The target was a SEC-C motif-containing protein from Actinomycetes, possibly a single domain of it. Its site comprised a sheet face, an adjoining helix and nearby loops, where aromatic side chains lay among charged ones. The binder was a 115-residue nanobody, numbered sequentially rather than by an antibody scheme. Every structure, and every gain, loss or neutral effect, was a computational estimate rather than a measurement.

Target sequence: MHRGEETAETAVRLMRSRFSAFAVEDEAYLLATWHPATRPERIGFDDGTRWTRLEVVRTEGGGPEDDRGLVEFRAHYLAGTEPGEMHEVSRFVRHDGRWVYVRGKVS

Starting nanobody: QVQLVESGGALVQPGGSLRLSCAASGFIDSVLFLRWYRQAPGKEREWVAGMIVKDSRTSYEDSVKGRFTISRDDARNTVYLQMNSLKPEDTAVYYCNVATFISYWGQGTQVTVSS

Co-folded model of the target and the binder:
């Protein structure tokens, strides 16, 4: 284990950190934690949406000793002044020893 | 890699109709909004129509209400804008926008309404 390197220990922790990264528009972090097969070249952040809160609903796998995980969540946002939510199940896998995001499905 | 490609723009007489299409290629997960924008020469890009994907609720800019209809075909991964009773002031490049956590844009399709 390399001292001084910090990676998420679980899929849930990765999901929470990525949500924060979307909220502050941290493109480098988002790309670095995205599976290469599904990663976009660039991230176009949506000016019309402000992400406000992440509510984790359930998880399936994604623990420290797992290789795969699902995180079901509600991501709350403001579109202008109107509140809304996105309900998604995100899939995570270990890639080169690190948790990465693969893709999601809106439910 | 995601790409959005608009089509269906054309030269049409006032009072005519057009249907614009926006085909998505590649994988787009977690789509939240589907939108159409337009940009006339010398003007800023303006929102025209939108759909909240979760419940298919639509909304429209006042000048196009009753004339334009946004719709989708999930099987074809395509978004449409049906434009009826076209007016010269509808002349613009029309852009498709798909929003998830991130926003994807097409390159636009030209609509010209002229005698």

The first step made Phe101Arg in the binder's CDR3, where phenylalanine had filled a hydrophobic pocket formed by target Phe19, Phe22, Trp51, Phe73, Ala75 and Met86. The mutation was a predicted gain for binding and was carried forward. Arg101 kept only Phe22. Binder Phe33 gained target Thr49 and Ala79, while binder Ser30 exchanged target Glu88 for Val106. These shifts did not readily explain a gain after so much lost packing.

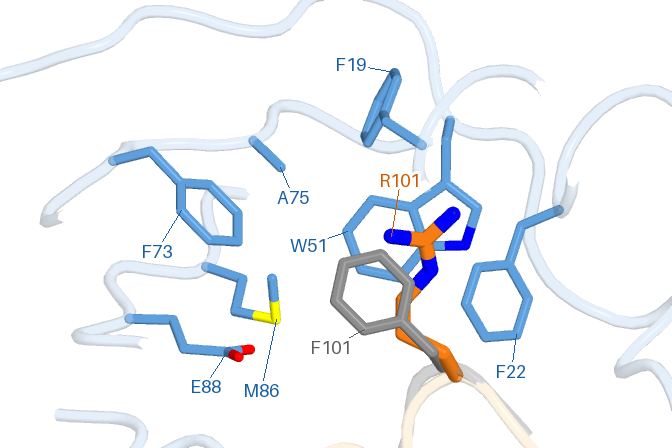
Phe101Arg beside target Phe19, Phe22 and Trp51, with the old side chain gray, the new one orange and target residues blue. Here and below, any dashes link polar atoms that lie close in one sampled model; the description keeps to bonds found in a majority of the models.

Step 2 combined Ser30Tyr, Leu32Met and Phe33Ser in CDR1 with Ile102Gln in CDR3. On the target, Ser30 had hydrogen-bonded to the Gly104 and Val106 backbone, Leu32 had touched Trp51 and Met86, Phe33 had met Thr49, Tyr77 and Ala79, and Ile102 had contacted Trp34, Ile43 and Gly44. The computed outcome was a loss of binding. Met32 and Gln102 formed new hydrogen bonds, but Tyr30 lost those of serine, and Ser33 only grazed target Ala79. Losing the ring at 33 may have contributed, although no mutation was isolated.

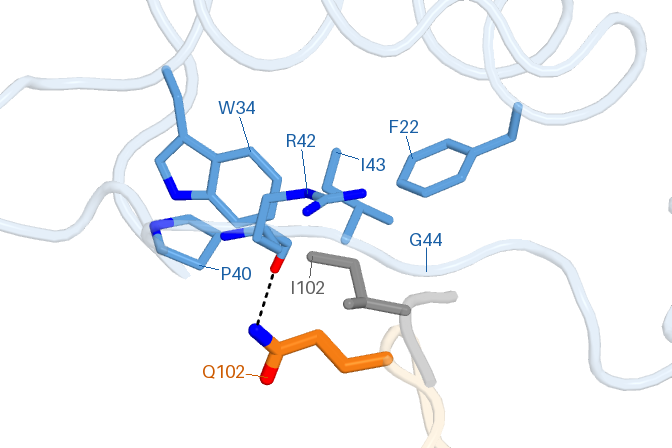
Ile102Gln near target Trp34, Arg42 and Ile43.

Step 3 tested Ser30Ile, replacing the binder serine bonded to the backbone of target Gly104 and Val106. The variant was predicted to be strongly affinity-lowering. No reliable complex emerged; a larger side chain without a hydroxyl may have suited this strand edge poorly.

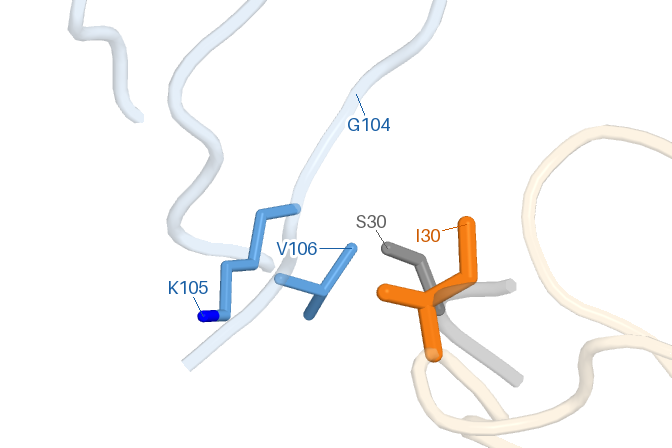
Ser30Ile beside target Gly104, Lys105 and Val106.

Step 4 tested Ser30Thr at the same hydrogen-bonding position. Its modelled effect on binding was favorable, and it became the best design so far. Thr30 rested against target Val106 without serine's hydrogen bonds, while binder Ile28 gained target Thr38 and binder Phe33 gained target Trp51. Threonine possibly added packing while remaining small and polar enough for this spot.

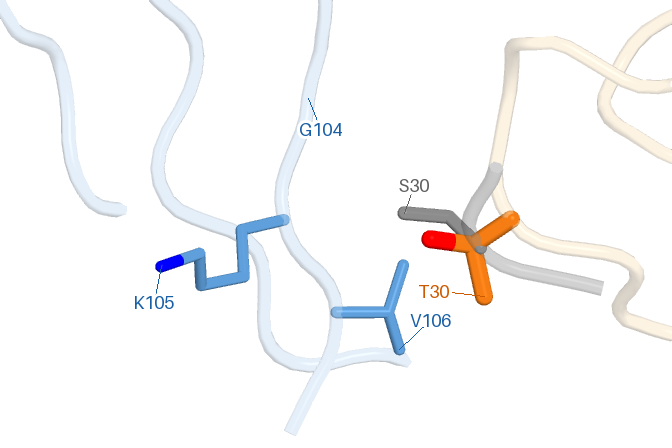
Ser30Thr beside target Gly104, Lys105 and Val106.

Step 5 combined Ile28Thr, Thr30Asp, Phe33Trp and Ile102Leu. The old residues had touched, respectively, target Thr38; Val106; Thr49, Trp51, Tyr77 and Ala79; and Phe22, Pro40 and Ile43. Against the best design so far, predicted binding fell sharply. Thr28 had no stable partner, Asp30 only brushed the target, Trp33 lost Trp51 and Ala79, and Leu102 exchanged Phe22 for Trp34. Thinner CDR1 packing was a plausible cause.

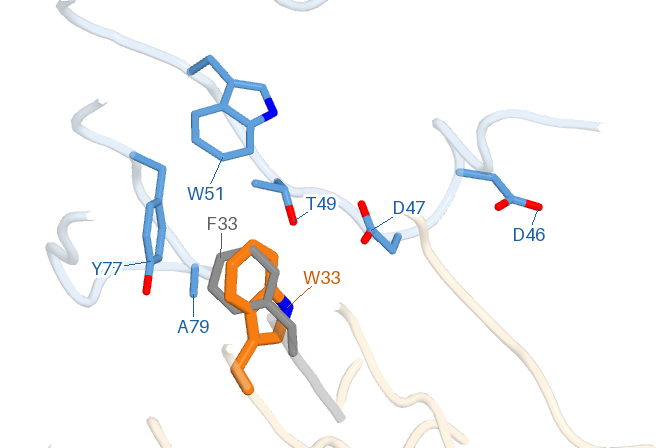
Phe33Trp near target Thr49, Trp51, Tyr77 and Ala79.

Step 6 made Thr100Gly at a CDR3 position with no persistent target contact. This was a large predicted loss for binding. Gly100 lay at the fringe of target Asp46 and Trp51. Binder Asp29 approached the like-charged target Glu88, and binder Ile28, Leu32 and Phe33 each lost a partner, suggesting that a more flexible CDR3 had disturbed how CDR1 sat.

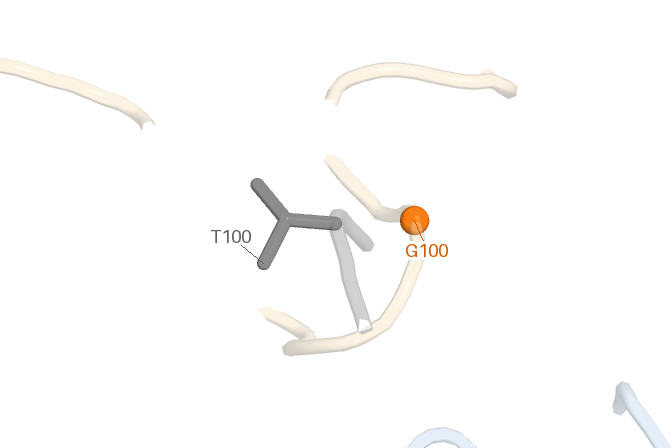
Thr100Gly, with no target residue close enough to draw.

Step 7 made Ser56Gly in CDR2, where serine had not engaged the target. The computed outcome was no real change in binding, and the mutation was not retained. Gly56 likewise found no partner, consistent with a position outside the interface, although binder Ile28 lost target Thr38.

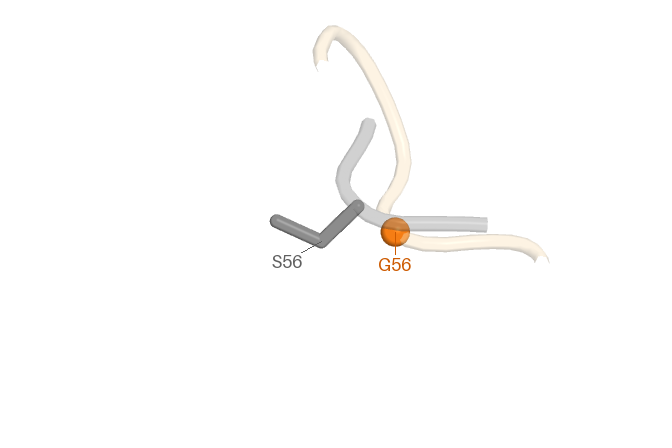
Ser56Gly, with no target residue close enough to draw.

Step 8 tested Phe33His, replacing the binder ring that lay against target Thr49, Trp51, Tyr77 and Ala79. The variant was modelled as strongly affinity-lowering. Its placement was uncertain, and the smaller, more polar imidazole probably matched this largely nonpolar patch poorly.

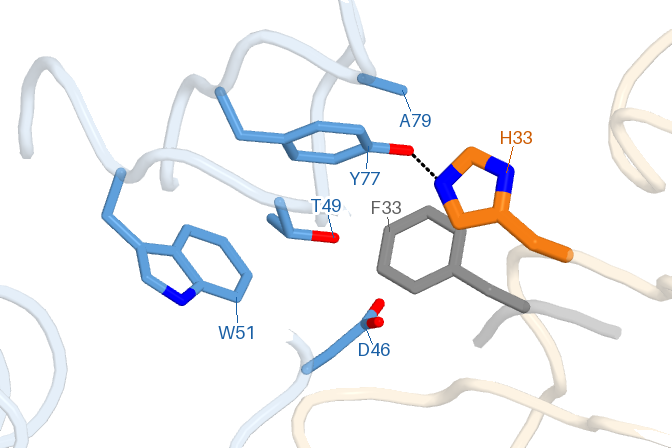
Phe33His near target Thr49, Trp51, Tyr77 and Ala79.

Step 9 combined Asp29Asn, Ser59Phe, Arg101Lys and Ser103Thr. Asp29 had lightly touched the target around Arg103, Ser59 had no steady partner, Arg101 had met target Phe22 and Trp51, and Ser103 had hydrogen-bonded to target Gly44 and Asp46. The predicted effect on binding was highly unfavorable. Without a dependable complex, the loss could not be assigned to any one mutation.

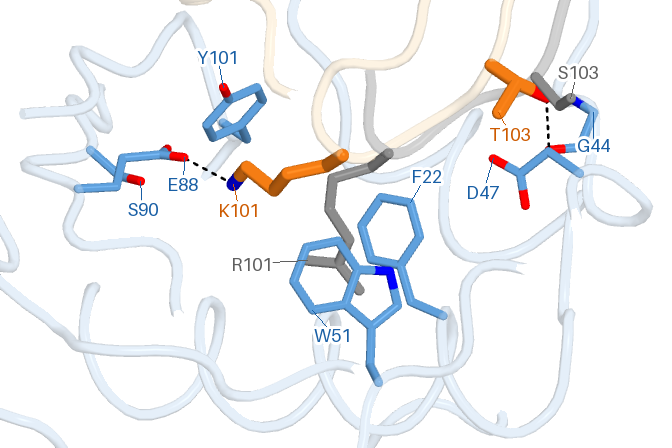
Arg101Lys and Ser103Thr near target Phe22, Gly44 and Trp51.

Step 10 made Leu32Asn, where the binder leucine had nestled against target Trp51, Met86 and Val106. Relative to the best design so far, computed binding was greatly reduced. Asn32 only skimmed Met86 and Val106, and binder Ile52 lost target Tyr77 and Ala79. This binding arrangement appeared to rely on leucine's nonpolar packing.

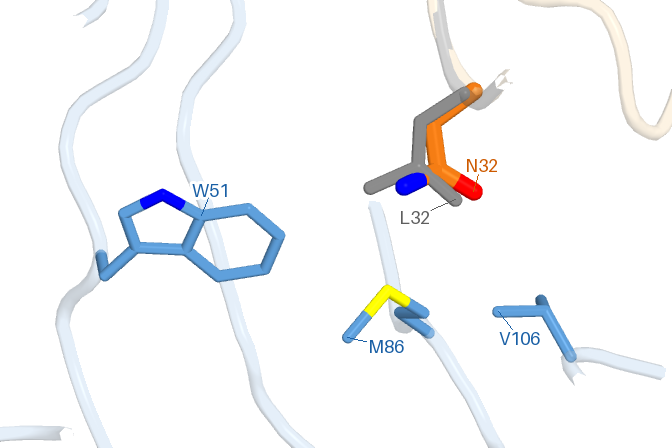
Leu32Asn beside target Trp51, Met86 and Val106.

Step 11 made Arg101Val, replacing the binder arginine that reached target Phe22 and Trp51. The mutation was a large predicted loss for binding. The complex could not be modelled with confidence; valine, although hydrophobic, may have been too short to reach these rings.

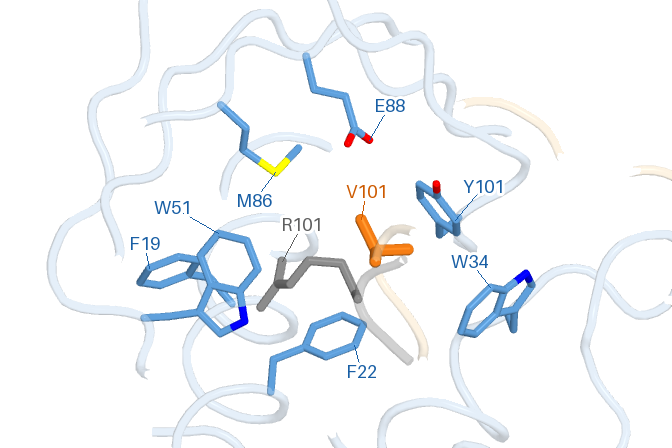
Arg101Val near target Phe19, Phe22 and Trp51.

Step 12 made Ile52Val in CDR2, where isoleucine had leaned on target Tyr77 and Ala79. The computed outcome was a severe loss of binding, with no well-defined placement. Removing one carbon may have loosened that packing, but the contacts did not explain so large an effect.

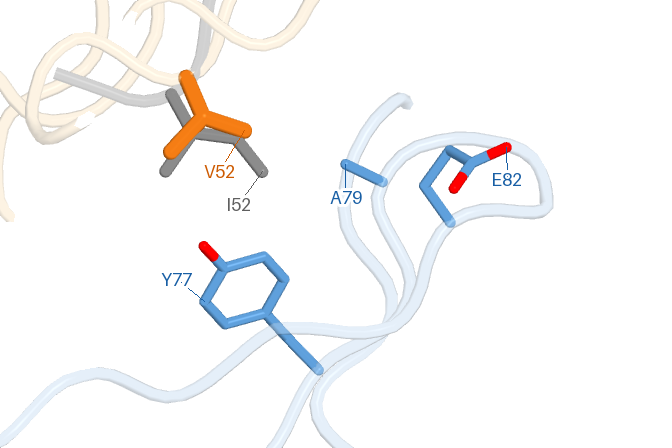
Ile52Val near target Tyr77, Ala79 and Glu82.

Step 13 tested Ile28Leu in CDR1, whose isoleucine had touched target Thr38. The variant was predicted to be affinity-lowering. Leu28 kept Thr38, added target Arg103 and formed a backbone hydrogen bond with target Gly104. However, binder Leu32 lost target Val106 and binder Phe33 lost target Thr49 and Trp51, so the local gains apparently came at the expense of packing further along the loop.

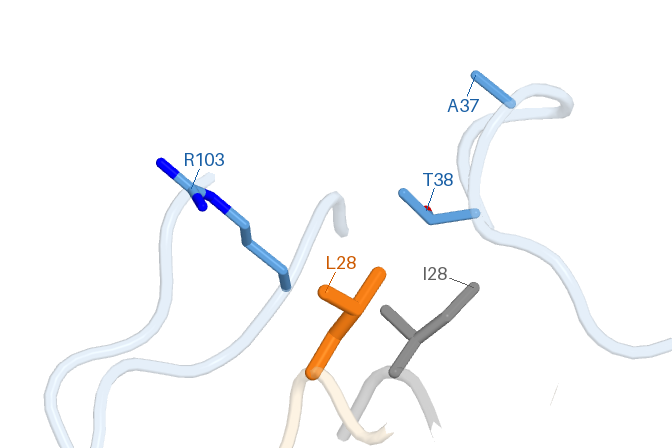
Ile28Leu near target Ala37, Thr38 and Arg103.

Step 14 combined Val31Leu, Leu32Asn, Thr100Gly and Arg101Phe. Val31 and Thr100 had lacked steady partners, Leu32 had touched target Trp51, Met86 and Val106, and Arg101 had met target Phe22 and Trp51. The modelled effect on binding was highly favorable, and all four were carried forward. The binder shifted, and Phe101 reoccupied its original pocket, now also reaching target Met15. Asn32 kept Met86, Leu31 and Gly100 made only glancing contacts, and binder Gln1 engaged target Thr38 and Pro40. Asn32 and Gly100 had each fared badly alone, and Phe101 had earlier trailed arginine, so the gain probably depended on the combination, perhaps through a different seating of the ring.

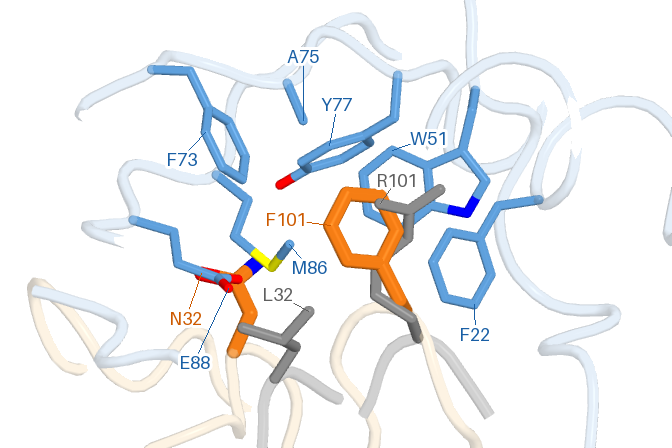
Arg101Phe and Leu32Asn near target Phe22, Trp51, Phe73 and Met86.

Step 15 made Asp29Gly. The binder aspartate had by then formed a salt bridge with target Arg103, packed against Lys105 and bonded backbone to backbone with Val106. Compared with the best design so far, predicted binding dropped steeply. Gly29 held no lasting contact, and binder Gln1 lost its bond to target Thr38. The carboxylate had probably anchored CDR1 to this basic stretch.

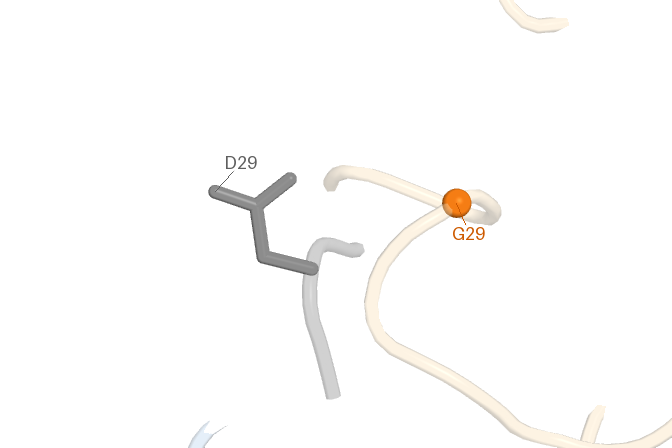
Asp29Gly, with the old binder laid onto the new pose and no target residue close enough to draw.

Step 16 made Phe33Asn, where the binder ring had rested on target Thr49 and Tyr77. This was a large predicted loss for binding. Asn33 scarcely reached either residue. A new hydrogen bond from binder Asn32 to target Tyr77 and a salt bridge from binder Lys54 to target Glu85 apparently could not replace the aromatic packing.

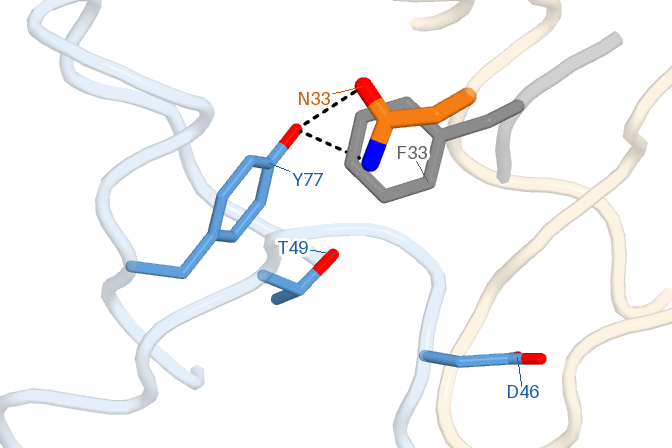
Phe33Asn near target Asp46, Thr49 and Tyr77.

The overall best design came from step 14. It differed from the start by Ser30Thr, Val31Leu, Leu32Asn and Thr100Gly, with position 101 restored to phenylalanine. It was predicted to bind far better than the start, through a confidently modelled interface.

Final nanobody: QVQLVESGGALVQPGGSLRLSCAASGFIDTLNFLRWYRQAPGKEREWVAGMIVKDSRTSYEDSVKGRFTISRDDARNTVYLQMNSLKPEDTAVYYCNVAGFISYWGQGTQVTVSS

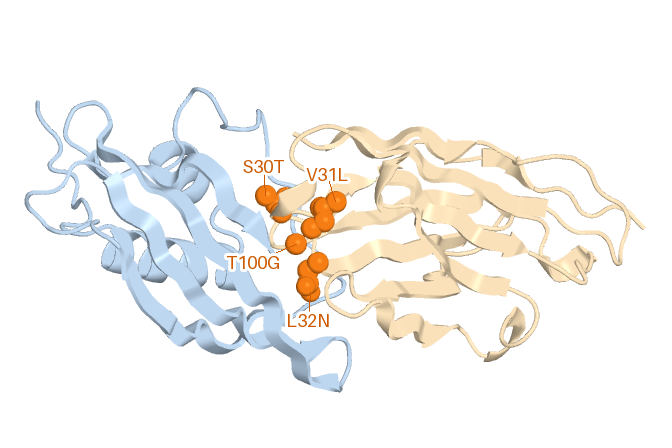
The whole final complex, with the target pale blue, the binder pale orange and side chains differing from the start as orange spheres.

Overall, the predictions favored a long or bulky side chain at binder position 101, in the best design a phenylalanine in the pocket around target Phe22, Trp51 and Phe73. They also favored phenylalanine at 33 against target Thr49 and Tyr77, aspartate at 29 facing target Arg103, and a small hydroxyl-bearing residue at 30. Supporting contacts, not tested singly, joined binder Ile102 to target Phe22, Trp34 and Ile43, binder Ser103 to the target Gly44 backbone, and binder Arg35 to target Asp46. The predictions disfavored polar residues at 33, glycine at 29, isoleucine at 30, leucine at 28, and valine at 52 or 101. Asn32 and Gly100 were favored only together, alongside Leu31 and Phe101.